Biochemist: The target is the Rho-binding antiterminator from Shewanella.

Target sequence: MLKCDLHDYIEIICLYRYRVELTMKDNAIIEGVFFDTGFSGEKSDSACKSIEKVEVIKGQLSKNQQPVTVKIHNVKHIKVLTDNSKFTHLTLSDD

Starting minibinder sequence: QRLNLLASEGKPRMVPFRGSADDVADRVRREFAALGIRVLSSDSSLAPSPDGDGTIYDRWVFKAESPTLRIRVLIRYDPDRGRAFVLFLAAPQ

The two are predicted to dock like this:
């Protein structure tokens, strides 16, 4: 058996529609339901293509139901708020 | 070797498959077509090793559906084990 990585857990969050609290690397807090992953060019993407795609998650904010797109690399921690979830905390990066 | 279509309430399992990540992805497309499962998107990328050693692995993400299920198939090739690994996830529509 192979251990799940951070990307696998993010797909679980999206598939099951868990409500989550994101702690961003700048310590901002975002609460919402995220229902899809993707890759995007940033709105201000660099002039040259990188080898790595920019991974995002897409969802709706809890406070106003507005759509939100979050770059995964900006997220430091995810706390699952949905009861009876398969996991409750996920640390993505200390940076 | 067969793909397992499981609706999972417990922790998912990464199941080993023979072949490359691309070989498994081709098999997913064929089997889902045969089962009437609609593939909404499929994306390939490079991903870092889960061990954090800097190794980059081939990865696929399939997003699919049937009338009753939302489905994700995650495929990762692990060169240290010489195997592709598959995580199949499903939730009710």
């Amino acid at each position: 058996m192979l251990k799940c990585d951070l990307h696998d857990y993010i797909e679980i969050i999206c598939l099951y529609r868990y409500r989550v609290e994101l702690t961003m690397k700048d310590n901002a807090i975002i609460e919402g339901v995220f229902f899809d992953t993707g890759f995007s060019g940033e709105k201000s993407d660099s002039a040259c293509k990188s080898i790595e795609k920019v991974e995002v998650i897409k969802g709706q904010l809890s406070k106003n139901q507005q759509p939100v797109t979050v770059k995964i690399h900006n997220v430091k921690h995810i706390k699952v708020l949905t009861d009876n979830s398969k996991f409750t905390h996920l640390t993505l990066s200390d940076d | 070797q067969r793909l397992n279509l499981l609706a999972s309430e417990g922790k998912p399992r990464m199941v080993p498959f023979r072949g490359s990540a691309d070989d498994v992805a081709d098999r997913v497309r064929r089997e889902f077509a045969a089962l009437g499962i609609r593939v909404l998107s499929s994306d390939s990328s490079l991903a870092p090793s889960p061990d954090g050693d800097g190794t980059i692995y081939d990865r696929w993400v399939f997003k699919a559906e049937s009338p009753t299920l939302r489905i994700r198939v995650l495929i990762r090739y692990d060169p240290d084990r010489g195997r592709a690994f598959v995580l199949f996830l499903a939730a009710p529509q």

Structural biologist: Every structure and binding effect here is a model prediction, not an experimental finding.

Biochemist: The first trial is A90L. In binder strand 5, Ala90 makes a backbone hydrogen bond to target Tyr16. Could this swap boost binding?

Structural biologist: No, predicted binding stays level, so the starting design remains the incumbent, our best so far. Leu90 only grazes target Leu15 and Tyr16, so its extra bulk probably buries little surface.

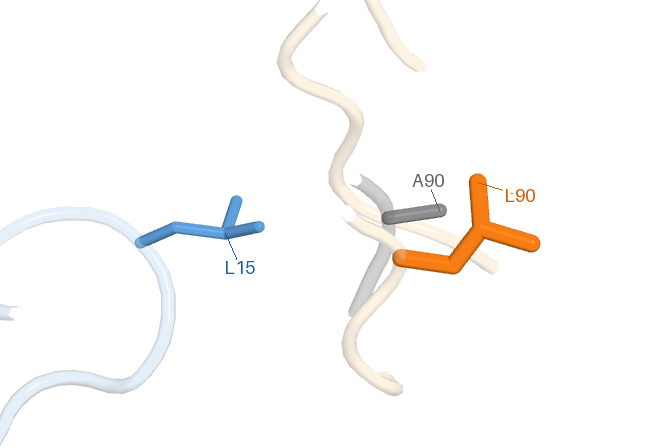
A90L is shown near target Leu15, with the old side chain gray, the new one orange and the target blue. In every panel, a dashed line is a polar contact in that particular model; the discussion ignores those that don't recur across predictions.

Biochemist: Evaluate K11Q, R70D, R72M and A90L together. The binder's loop residue Lys11 has no stable contact. In strand 4, Arg70 hydrogen-bonds to the target's Leu15 backbone and lies against Arg17, while Arg72 salt-bridges target Glu11 and Asp36 and touches Leu15.

Structural biologist: Predicted affinity falls sharply, and no reliable pose emerges. A90L alone is neutral, so I suspect losing one or both arginines, but the swaps cannot be separated.

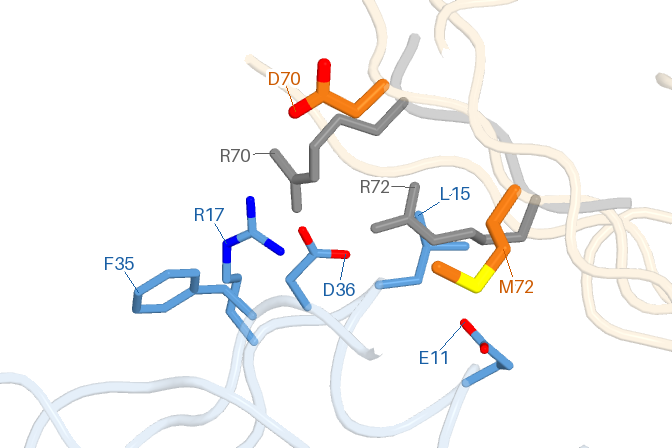
R72M and R70D are overlaid on the earlier pose near target Glu11, Leu15, Arg17 and Asp36.

Biochemist: Is R76M with A91P a gain or a loss? Binder Arg76, in strand 4, salt-bridges target Asp5 and Asp8 and hydrogen-bonds to the Lys3 backbone. Binder Ala91, in strand 5, rests on target Leu15 and Tyr16.

Structural biologist: A large predicted loss, with no convincing pose. Methionine cannot form salt bridges and proline may distort the strand, so either could be responsible.

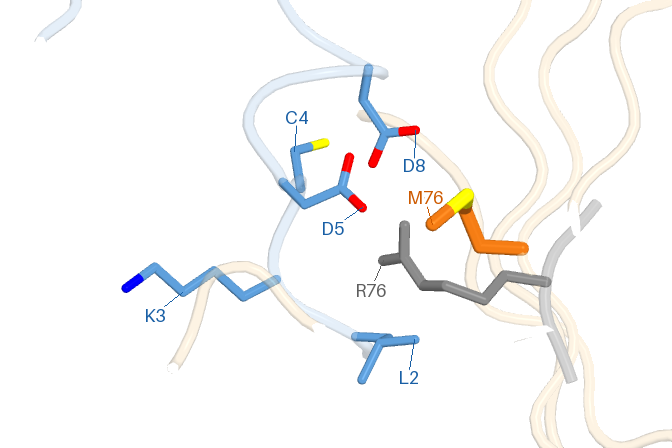
R76M is overlaid on the earlier pose near target Lys3, Asp5 and Asp8.

Biochemist: True or false: R76E alone, reversing the charge facing those two aspartates, would outperform the incumbent.

Structural biologist: False, it is predicted to underperform. Glu76 touches target Leu2 and keeps the Lys3 backbone bond, but the salt bridges go, the pose shifts and binder strand 1 loses contacts. The acidic patch probably repels glutamate.

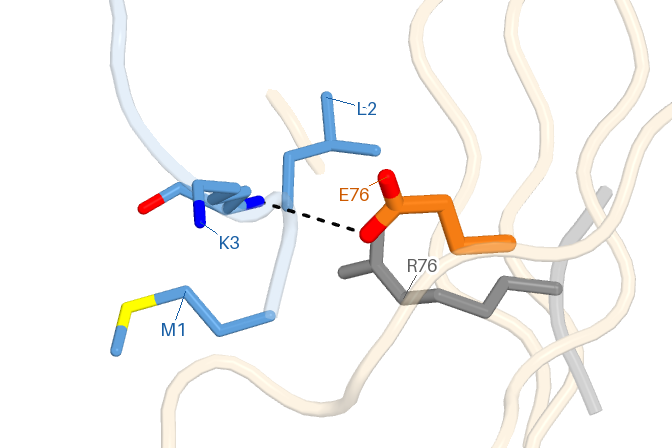
R76E appears near target Met1, Leu2 and Lys3, with the old binder overlaid on the new pose.

Biochemist: Could R76E together with S45N boost binding? Binder Ser45, in strand 2, just brushes target Phe39.

Structural biologist: No, predicted binding drops. Asn45 still only brushes Phe39, and in a shifted pose Glu76 sits near target Asp5. The likely repulsion seems to go uncompensated.

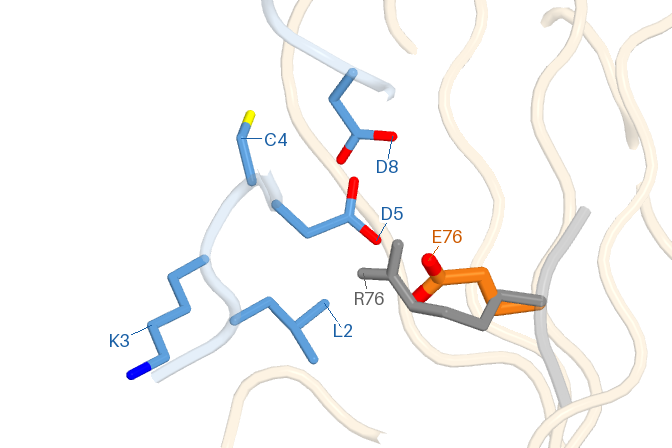
R76E appears near target Lys3, Asp5 and Asp8.

Biochemist: Evaluate P12R. Binder Pro12, in strand 1, lies against target Cys4 and Ile12.

Structural biologist: Predicted affinity increases, making this the incumbent. Arg12 salt-bridges target Asp8, hydrogen-bonds to the Lys3 backbone and touches Met1 and Leu2. The pose shifts, and binder Glu9 gains a hydrogen bond to target Tyr16. A long, positive side chain probably suits this acidic patch.

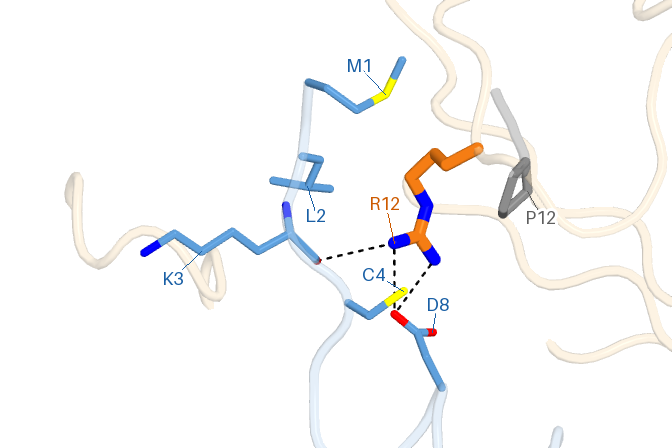
P12R appears near target Met1, Leu2, Lys3 and Asp8, with the old binder overlaid on the new pose.

Biochemist: Is L87R a gain or a loss? Binder Leu87, in strand 5, hardly reaches target Asp8.

Structural biologist: A predicted loss. Arg87 salt-bridges Asp8, but binder Arg12 lets go of target Leu2 and Lys3 while picking up Asp5. Another arginine may crowd a patch that is already served.

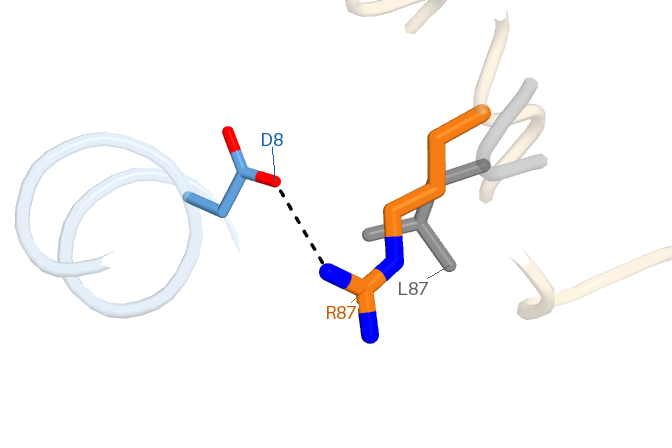
L87R appears beside target Asp8.

Biochemist: True or false: R72K with L89P would beat the incumbent. Binder Arg72 bridges target Glu11 and Asp36, and Leu89, in strand 5, skims target Ile12, Leu15 and Tyr16.

Structural biologist: False, it is predicted to do far worse, without a dependable pose. Proline lacks the backbone hydrogen used in strand pairing, making it my suspect, though the shorter lysine could contribute.

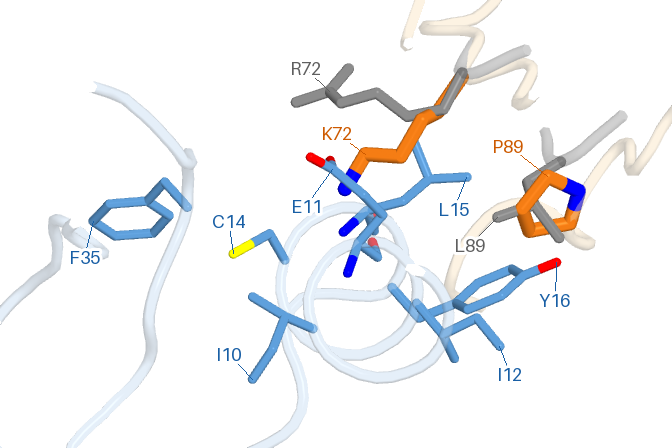
R72K and L89P are overlaid on the earlier pose near target Glu11, Ile12, Leu15 and Tyr16.

Biochemist: Could R59Q with R70Y boost binding? Binder Arg59, in strand 3, hydrogen-bonds to target His7, and binder Arg70 to the target's Leu15 backbone.

Structural biologist: No, predicted binding falls steeply. The pose shifts and both bonds vanish. Gln59 merely grazes target Cys4 and His7, and Tyr70 target Leu15 and Arg17. Either lost bond might matter.

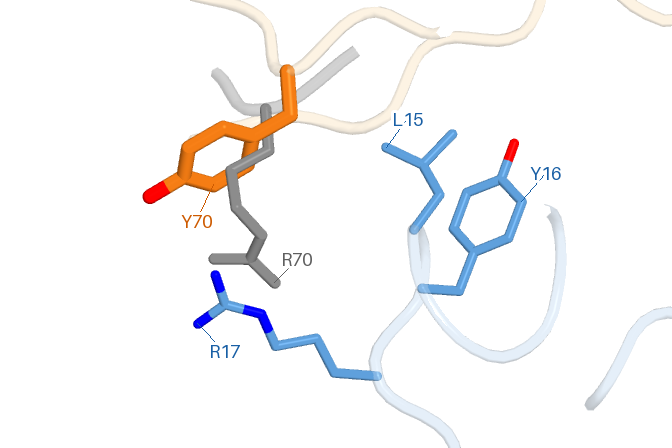
R70Y appears near target Leu15, Tyr16 and Arg17.

Biochemist: Evaluate R76F. Binder Arg76 now touches target Leu2 and bridges Asp5 and Asp8.

Structural biologist: No discernible effect on predicted affinity, so the incumbent stays. Phe76 only skims the aspartates. With binder Arg12 available nearby, position 76 may not need a positive charge.

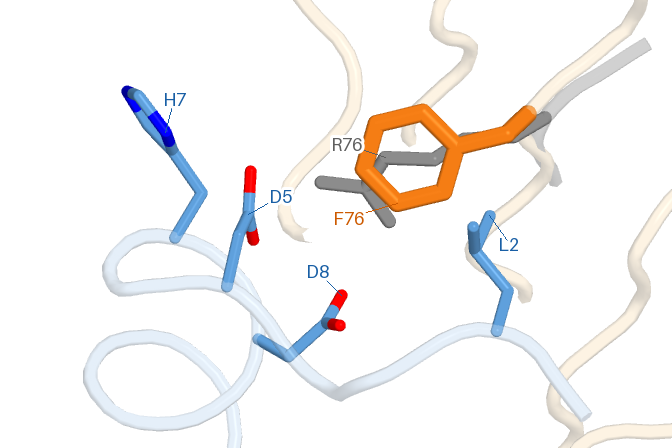
R76F appears near target Leu2, Asp5, His7 and Asp8.

Biochemist: Is L74Y a gain or a loss? Binder Leu74, in strand 4, nestles against target Asp8 and Glu11.

Structural biologist: A large predicted loss. There is no trustworthy pose to explain it, but tyrosine may be too bulky to fit against the target helix.

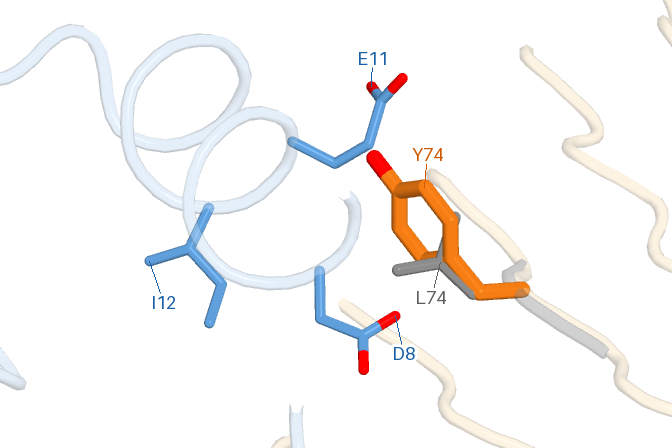
L74Y is overlaid on the earlier pose near target Asp8, Glu11 and Ile12.

Biochemist: True or false: R72A would outperform the incumbent. Binder Arg72 still pairs with target Glu11 and Asp36 and touches Leu15.

Structural biologist: False, the two are predicted to tie, and Arg72 stays. Ala72 keeps the Leu15 contact, while binder Lys63 gains a salt bridge to target Glu11 and binder Val61 settles against it. These neighbours seem to compensate.

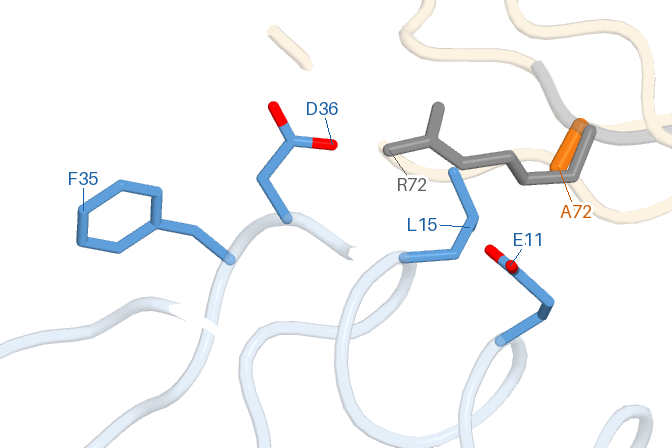
R72A appears near target Glu11, Leu15, Phe35 and Asp36.

Biochemist: Could P50W with R70D boost binding? Binder Pro50, in a loop, touches target Leu2, Lys3 and Asp5, and binder Arg70 bonds to the target's Leu15 backbone.

Structural biologist: No, predicted binding weakens. In a shifted pose, Trp50 lies on target Lys3, Asp5 and Leu6, while Asp70 scarcely reaches Leu15. Each variant replacing Arg70 has lost ground, which suggests its backbone bond matters, but none isolates it.

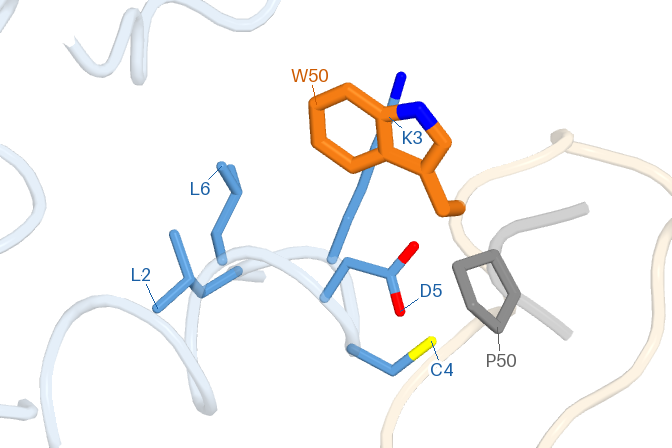
P50W appears near target Leu2, Lys3, Asp5 and Leu6.

Biochemist: Evaluate E9G. Binder Glu9, in a loop, hydrogen-bonds to target Tyr16.

Structural biologist: Predicted affinity is about the same, so Glu9 stays. Gly9 makes no lasting contact, implying that the bond contributes little.

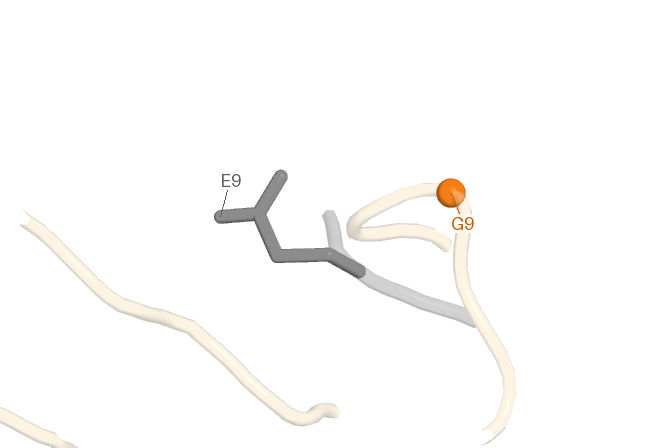
E9G appears with the old binder overlaid on the new pose and no target residue close enough to draw.

Biochemist: Is E9R with R12P a gain or a loss? Binder Glu9 has that Tyr16 bond, and binder Arg12 engages target Met1, Leu2, Lys3 and Asp8.

Structural biologist: A predicted loss. The pose shifts, Arg9 finds no stable partner, and Pro12 rests on target Cys4, Tyr9 and Ile12. Undoing P12R is the likelier cause, since Glu9 appears dispensable.

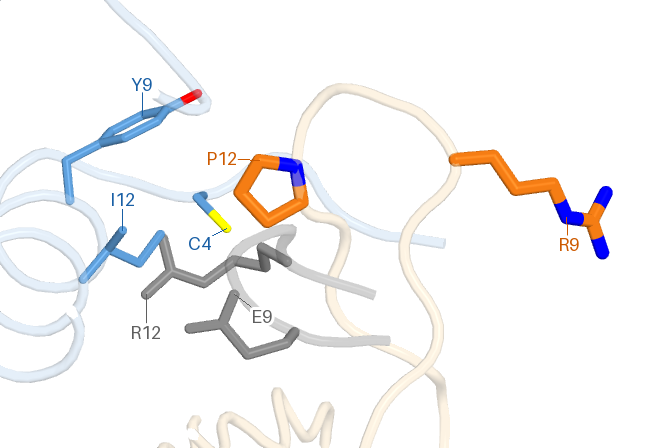
R12P and E9R appear with target Cys4, Tyr9 and Ile12, the old binder overlaid on the new pose.

Biochemist: True or false: P48E with R76H would beat the incumbent. Binder Pro48, in strand 2, has no stable contact, while binder Arg76 touches target Leu2 and bridges Asp5 and Asp8.

Structural biologist: True, it is predicted to bind better, and both swaps carry forward. His76 keeps the Leu2 contact and hydrogen-bonds to Asp5, while Glu48 has no consistent partner. These contacts don't explain the gain, and neither swap can take sole credit.

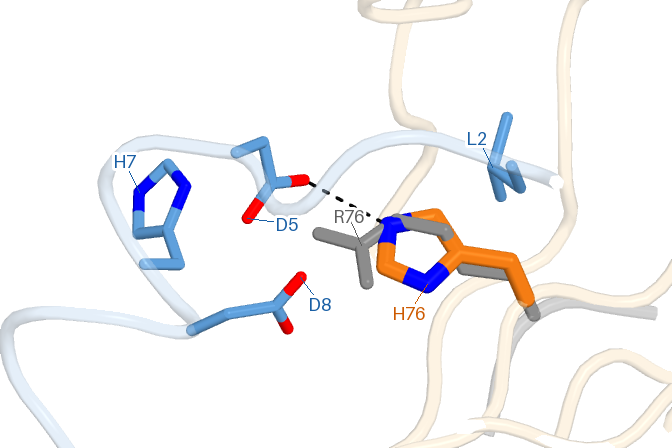
R76H appears near target Leu2, Asp5, His7 and Asp8.

Biochemist: Could R27Q, D43F, P50S and I75V together boost binding? Binder Asp43, in strand 2, touches target Phe39, and binder Pro50 touches target Leu2, Lys3 and Asp5. The binder's Arg27, in helix 1, and Ile75, in strand 4, make no lasting target contact.

Structural biologist: Yes, predicted binding improves, and all four join the incumbent. Phe43 spreads over target Thr37, Gly38 and Phe39, and Ser50 hydrogen-bonds to both backbone and side chain of target Asp5. Binder Arg59 also gains a salt bridge to target Glu55. Gln27 and Val75 remain unengaged, so the aromatic packing and serine bonds are plausible contributors, though no swap is isolated.

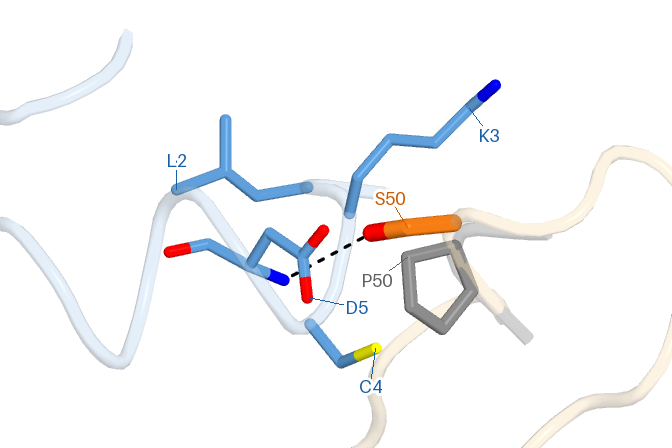
P50S appears near target Leu2, Lys3, Cys4 and Asp5.

Biochemist: Which design is best overall?

Structural biologist: This incumbent, carrying P12R, R27Q, D43F, P48E, P50S, I75V and R76H. It is predicted to bind far better than the start, with a confidently modelled interface.

Final sequence: QRLNLLASEGKRRMVPFRGSADDVADQVRREFAALGIRVLSSFSSLAESSDGDGTIYDRWVFKAESPTLRIRVLVHYDPDRGRAFVLFLAAPQ

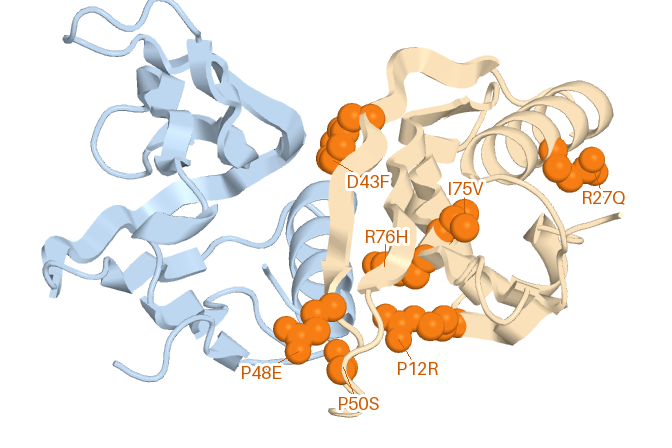
The final complex shows the target in pale blue, the binder in pale orange and the changed side chains as orange spheres.

Biochemist: What does this target want from a binder?

Structural biologist: The predictions favor a sheet offering positive charge and hydrogen bonds to the target's Asp5 and Asp8. Arginine at binder position 12, which ends up bridging both, is the only gain traced to a single swap. Serine at 50, histidine at 76, glutamate at 48 and phenylalanine at 43 are favored within combinations. In the final model, His76 rests on target Cys4, Phe43 covers the target strand around Phe39, and Glu48 pairs its backbone with target Leu2 and Cys4, which proline could not fully do.

Along the target helix, the predictions favor keeping the binder's aliphatic Leu74, Leu87, Leu89 and Ala91. Long basic side chains surround them: Arg59 reaches target His7, Glu11 and Glu55, Arg70 the target's Leu15 backbone, and Lys63, never varied, target Asp36. Binder positions 9, 72 and 90 each tolerate a single swap, so a visible contact is not always a needed one.

They disfavor glutamate at binder position 76, a bulky tyrosine at 74 and an extra arginine at 87. Replacing Arg59 or Arg70, or putting proline in strand 5, also looks risky, although that evidence comes only from combined swaps.